Mutational study of a minibinder against a Rhodanobacteraceae 23S rRNA-associated protein

Target sequence: MALKPGHYRLLVWQEAMRLVRQVYLVTDGMPGKERYGLQSQIRRAVTSIPSNIAEGAARGSKAEYMRFLQIARGSLMELDTQLLLGQDLGYLGYDDGLRSAMESVLVKLNGLISSKQTGGKRA

Starting binder sequence: MESIEEIVEKIQESKDKEEKRELAKKLFKALSNASLYSFSEEDFKARKAGVKVIANVIKNEEELEKFLKSI

This is the structural model for those sequences.
Amino acid sequence: MALKPGHYRLLVWQEAMRLVRQVYLVTDGMPGKERYGLQSQIRRAVTSIPSNIAEGAARGSKAEYMRFLQIARGSLMELDTQLLLGQDLGYLGYDDGLRSAMESVLVKLNGLISSKQTGGKRA
Amino acid sequence: MESIEEIVEKIQESKDKEEKRELAKKLFKALSNASLYSFSEEDFKARKAGVKVIANVIKNEEELEKFLKSI
């Protein structure tokens, strides 16, 4: 369903914020020792996603907006890798609902990045 | 750039603990590079397989801490 660009960006940000909550719940059961290591890295990665979406939106230039969206996308991929690592090491559970939520954010981020790249190619 | 499969093969063939750790770090960065991946089922399976290789290199808490500091 096509939405206005401002609403689409808001929806991506809102989904990213829900993702933060989901990741905090999932990581809450990790061993206390992991609080300084993997847990904190996971929580840092997930919180940087909505932060960079918002920062990009605040910058006003197309180039800066694109840069921050790409940083947000990178954080999402780092988050996925870290969650998979935690799951395989036996430190946390990783479920299909969380994967689906991350996938939805990625698709929307890719949509935003693609639309700005196309607009930026014209002379 | 080296493919995920190439890095995994090098880790599996290596007999040097330090080499494996350096390759695992390289693999982690490759798996985290958004420009190389989507969340397609194929990419997700590949990432899960790659992470399992990293996890096999990390045998205990001390090695996990060293790994996390290096990335």

All structures and effects on binding were computed predictions, not measurements.

The first variant combined binder mutations S32V, A34G and F67L. S32 in helix 2 touched target E78 and hydrogen-bonded to T81, loop residue A34 met target R73, and F67 in helix 4 grazed target L85. As a result of these mutations, predicted affinity rose, and the variant became the current lead. V32 lay against target E78 and T81 without the hydrogen bond, G34 had no steady contact, and L67 still grazed target L85. Binder Y37 gained contacts with target R73 and M77 and a backbone hydrogen bond to N110, perhaps because glycine let the loop settle differently.

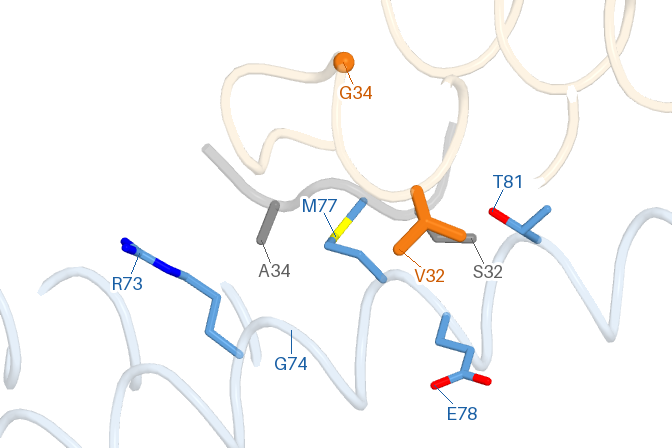
S32V and A34G near target R73, E78 and T81, with old side chains gray, new ones orange and target residues blue. Each close-up shows one of several predicted models, with close polar atoms joined by dashes; the description keeps to bonds found in a majority of the models.

Next came K17Q, at a helix 2 position with no steady target contact, and V51A, where the helix 3 valine rested on target L84 and L85. The pair boosted predicted binding and was carried forward. Q17 found no partner and A51 kept only target L84, but binder I54 now reached target L85, and binder K52 gained a backbone hydrogen bond to target D88. The smaller alanine may have let helix 3 sit closer.

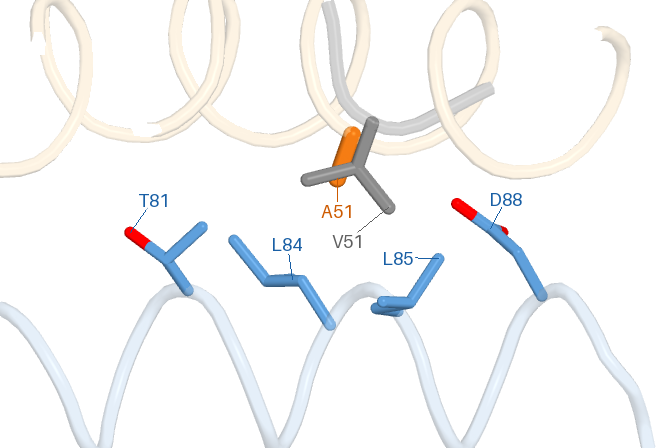
V51A near target L84, L85 and D88.

F28I, F44L and R47A followed. In helix 2, F28 touched target T81 and Q82. In helix 3, F44 touched target L84, Y94 and R99, while R47 lay against target M77 and formed a salt bridge with D80. Against the current lead, this was predicted to be a much poorer binder. No reliable complex emerged, possibly because two aromatic rings and a charge pair were removed together.

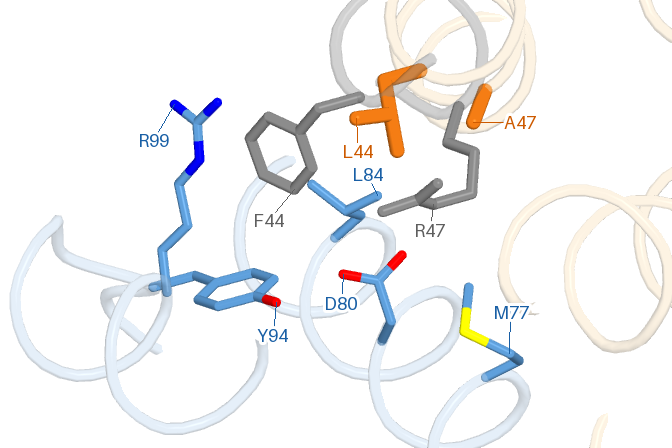
F44L and R47A overlaid on the lead's pose, near target D80, L84 and Y94.

L31T, Y37D and F44K replaced a helix 2 leucine touching target T81, the loop tyrosine on target R73 and M77, and the ring on target L84, Y94 and R99. In the modelled complex, the variant bound far less favorably than the current lead. Its placement was uncertain. All three mutations made contact residues more polar, and the lysine may have been repelled by target R99.

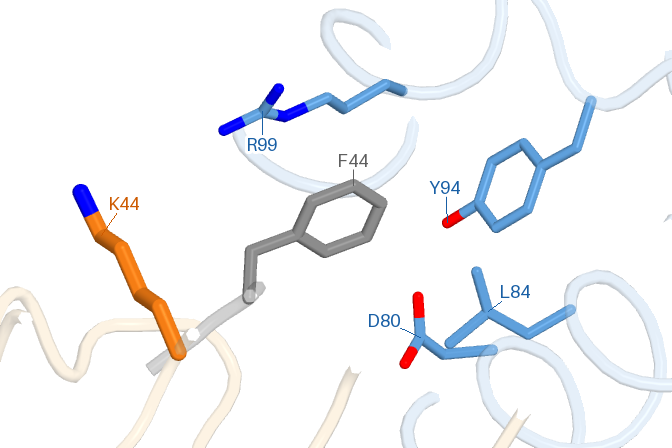
F44K overlaid on the lead's pose, near target L84, Y94 and R99.

The next variant carried F39E, R47F and L64T. Loop residue F39 sat among target D80, R99, M102, E103 and L106, with a backbone hydrogen bond to R99. Binder R47 paired with target D80, and L64 in helix 4 touched target L89. The mutations were predicted to make the design bind much worse. It could not be placed with confidence. A glutamate beside acidic target D80 and E103 was plausibly unfavorable, and phenylalanine could not preserve the salt bridge.

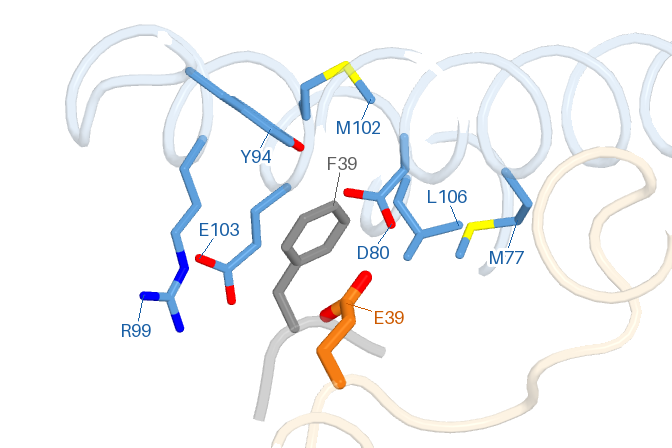
F39E overlaid on the lead's pose, near target D80, M102 and E103.

F44I and L68F changed the ring on target L84, Y94 and R99 and a helix 4 leucine on target G37, L38 and Q41. The predicted interface was far worse than that of the current lead. I44 kept only target R99, and binder K48 came near that same positive residue. F68 left target G37 and added Q82 and L85, which apparently did not make up for the packing lost at position 44.

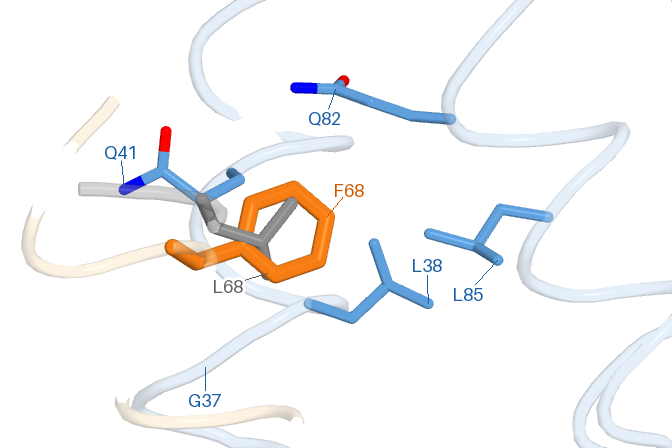
L68F near target L38, Q41, Q82 and L85.

F28I returned alongside E61Y and L67H. Binder F28 touched target T81 and Q82, E61 in helix 4 formed a salt bridge with target K33 while lying near acidic E34, and L67 brushed target L85. With these mutations, predicted affinity fell sharply. The binding geometry was unresolved, though loss of the ring or the salt bridge could have contributed.

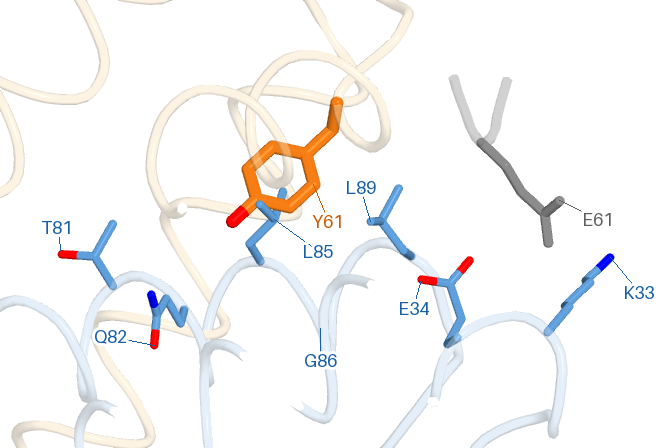
E61Y overlaid on the lead's pose, near target K33 and E34.

F39W and L64Y enlarged the loop residue beside target M102 and L106 and the leucine on target L89. Their effect was to reduce predicted binding greatly. No dependable contacts could be assigned, but either larger side chain may have been too bulky for its site.

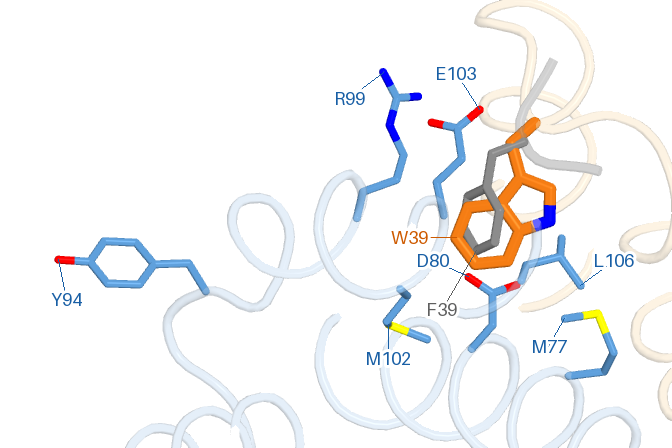
F39W near target R99, M102, E103 and L106.

R21L and I71V altered a helix 2 arginine without steady target contact and the binder's last residue, which grazed target E78. The variant was predicted to be a better binder than the current lead and replaced it. L21 had no steady contact either, and V71 still grazed target E78, so the contacts did not explain the gain.

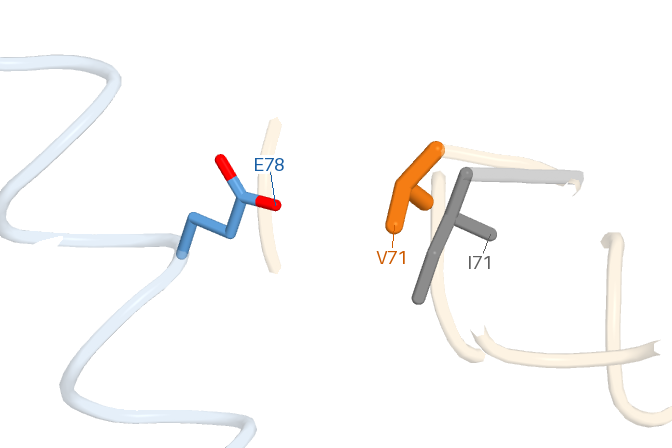
I71V near target E78.

L31V and L64Y replaced the leucines on target T81 and L89, respectively. In the computed complex, this variant bound much less favorably than the current lead. It had no well-defined position. Valine favors helices less than leucine, and tyrosine adds bulk and a hydroxyl, so either could have disturbed the fit.

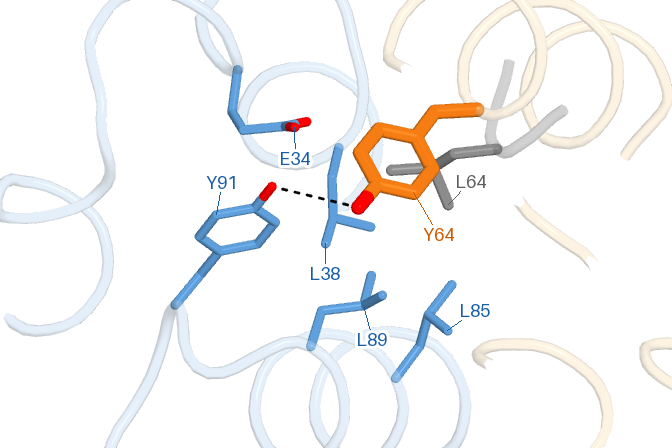
L64Y near target L38, L89 and Y91.

F28E and L67D put acidic side chains where the binder touched target T81 and Q82 and brushed L85. By prediction, they made it bind far worse. E28 only skimmed target T81, D67 had no steady contact, and binder E61 lost its salt bridge to target K33. Binder I58 and K59 reached target L89, and K59 hydrogen-bonded to the backbone of target D88. The shift suggested that charges suited this uncharged patch poorly.

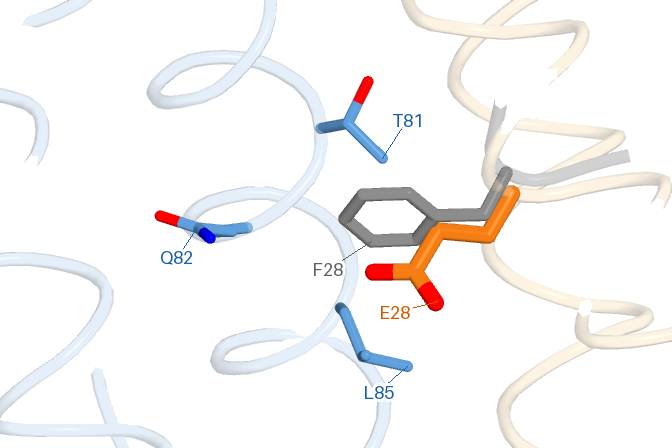
F28E near target T81, Q82 and L85.

F44D and R47T changed the helix 3 residues touching target L84, Y94 and R99 and target M77 and D80, respectively. The computed interface fell far below that of the current lead. No trustworthy arrangement was found. Aspartate probably could not replace the ring's packing, and threonine offered no positive charge to target D80.

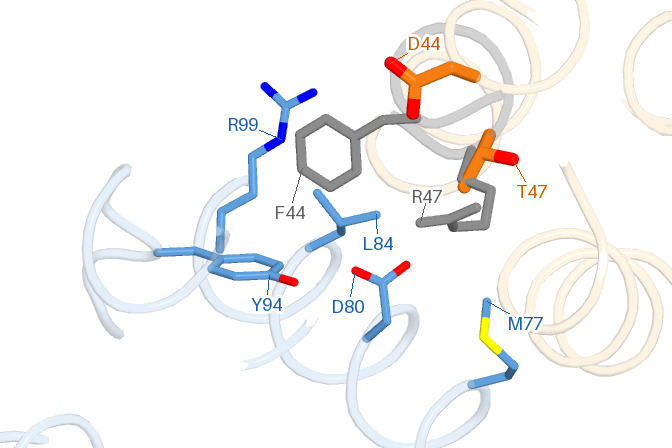
F44D and R47T overlaid on the lead's pose, near target M77, D80 and Y94.

V32T and F39M altered the valine on target E78 and T81 and the loop ring beside target M102 and L106. As a result, predicted affinity declined. T32 kept the valine's contacts and added target M77, whereas M39 lost all the ring's partners and touched only target V107. Flexible methionine seemed a poor substitute for the flat ring, although it was not tested alone.

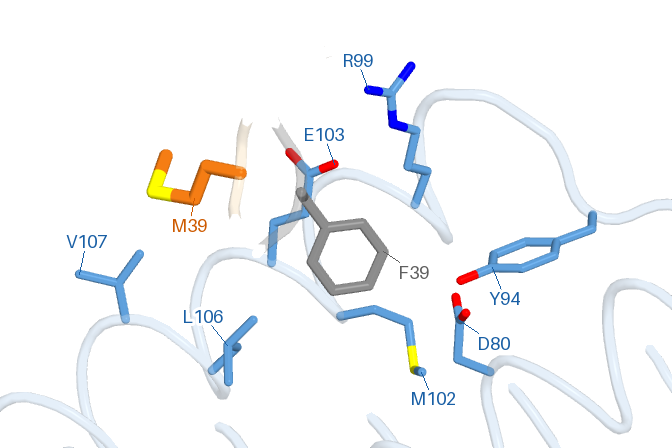
F39M near target M102, L106 and V107.

F39M was then combined with L31F and L64V, changing the same ring and the leucines on target T81 and L89. Together they cut predicted binding severely. The binder's position was uncertain, but the larger drop than with V32T and F39M suggested an added cost from one or both leucine replacements.

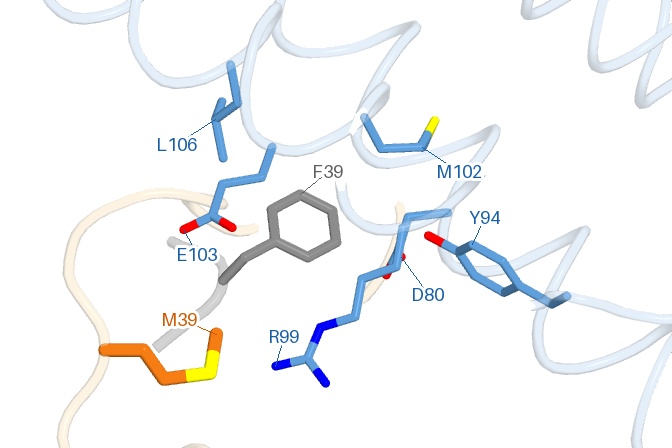
F39M overlaid on the lead's pose, near target R99, M102 and L106.

F28L, E41D and R47K changed the ring on target T81 and Q82, a helix 3 glutamate grazing target R99, and the arginine paired with target D80. Relative to the current lead, they were predicted to give a far poorer binder. No reliable complex was obtained. Since all charges were preserved, side-chain shape, reach or hydrogen-bond geometry probably mattered.

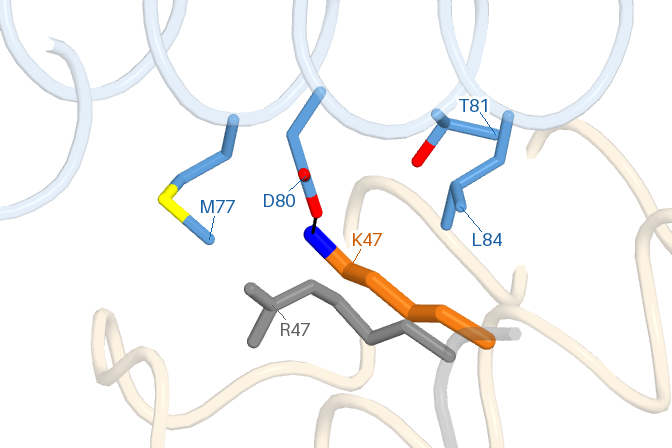
R47K near target M77, D80 and L84.

E41D, again replacing the glutamate near target R99, was paired with A55S, at a helix 3 alanine resting on target D88 and L89. In the model, the variant bound less favorably than the current lead. Yet D41 formed a salt bridge with target R99, and S55 kept its packing and added a hydrogen bond to target D88. These bonds may not have repaid the cost of stripping water from polar groups.

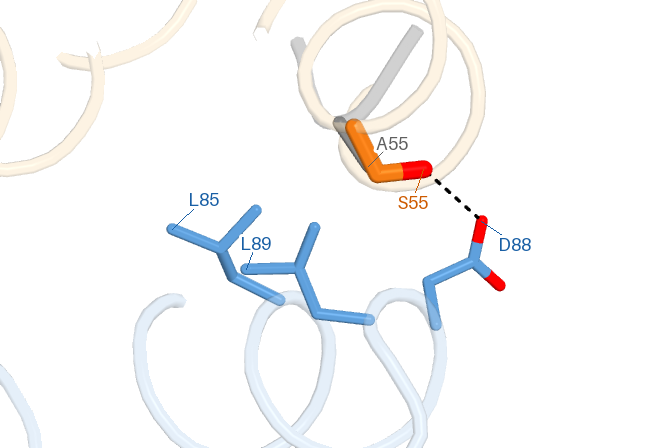
A55S near target L85, D88 and L89.

Y37E and L64I replaced the loop tyrosine contacting target R73, M77 and N110 and the leucine on target L89. The interface was predicted to be much worse than that of the current lead. Its geometry remained unclear. Glutamate may have failed to cover target M77 as the ring had, and isoleucine's different branching may also have hurt.

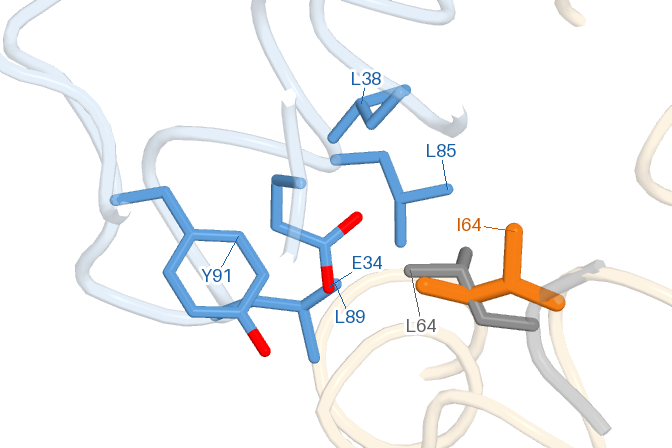
L64I overlaid on the lead's pose, near target L38, L89 and Y91.

The best design carried K17Q, R21L, S32V, A34G, V51A, F67L and I71V. It had a confidently modelled interface and was predicted to bind far better than the starting binder.

Final binder sequence: MESIEEIVEKIQESKDQEEKLELAKKLFKALVNGSLYSFSEEDFKARKAGAKVIANVIKNEEELEKLLKSV

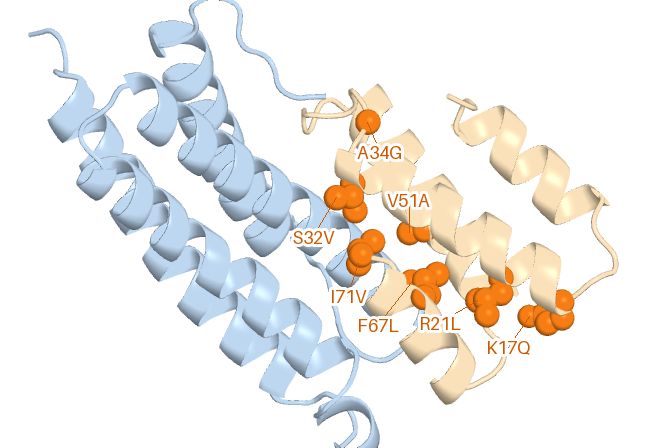
The final complex, with the target pale blue, the binder pale orange and side chains that differ from the start as orange spheres.

Overall, the predictions favored mostly nonpolar coverage of the target helix spanning M77 to L89. Binder F28, L31 and V32 gathered around target T81, I54 met target L85, and the leucines at binder positions 64 and 68 met target L89 and L38. Small alanines at binder positions 51 and 55 and a loop glycine at 34 accompanied that fit. Aromatic rings were also favored at binder Y37, on target R73 and M77, at F39, beside target M102 and L106, and at F44, against target L84 and Y94. Binder R47 and E61 supplied salt bridges to target D80 and K33.

The predictions disfavored variants that put charges in place of the rings, resized those rings, or replaced binder L31, R47 or L64 even conservatively, and extra polar bonds did not ensure a gain. Because every variant carried several mutations, these preferences for individual positions remained inferences.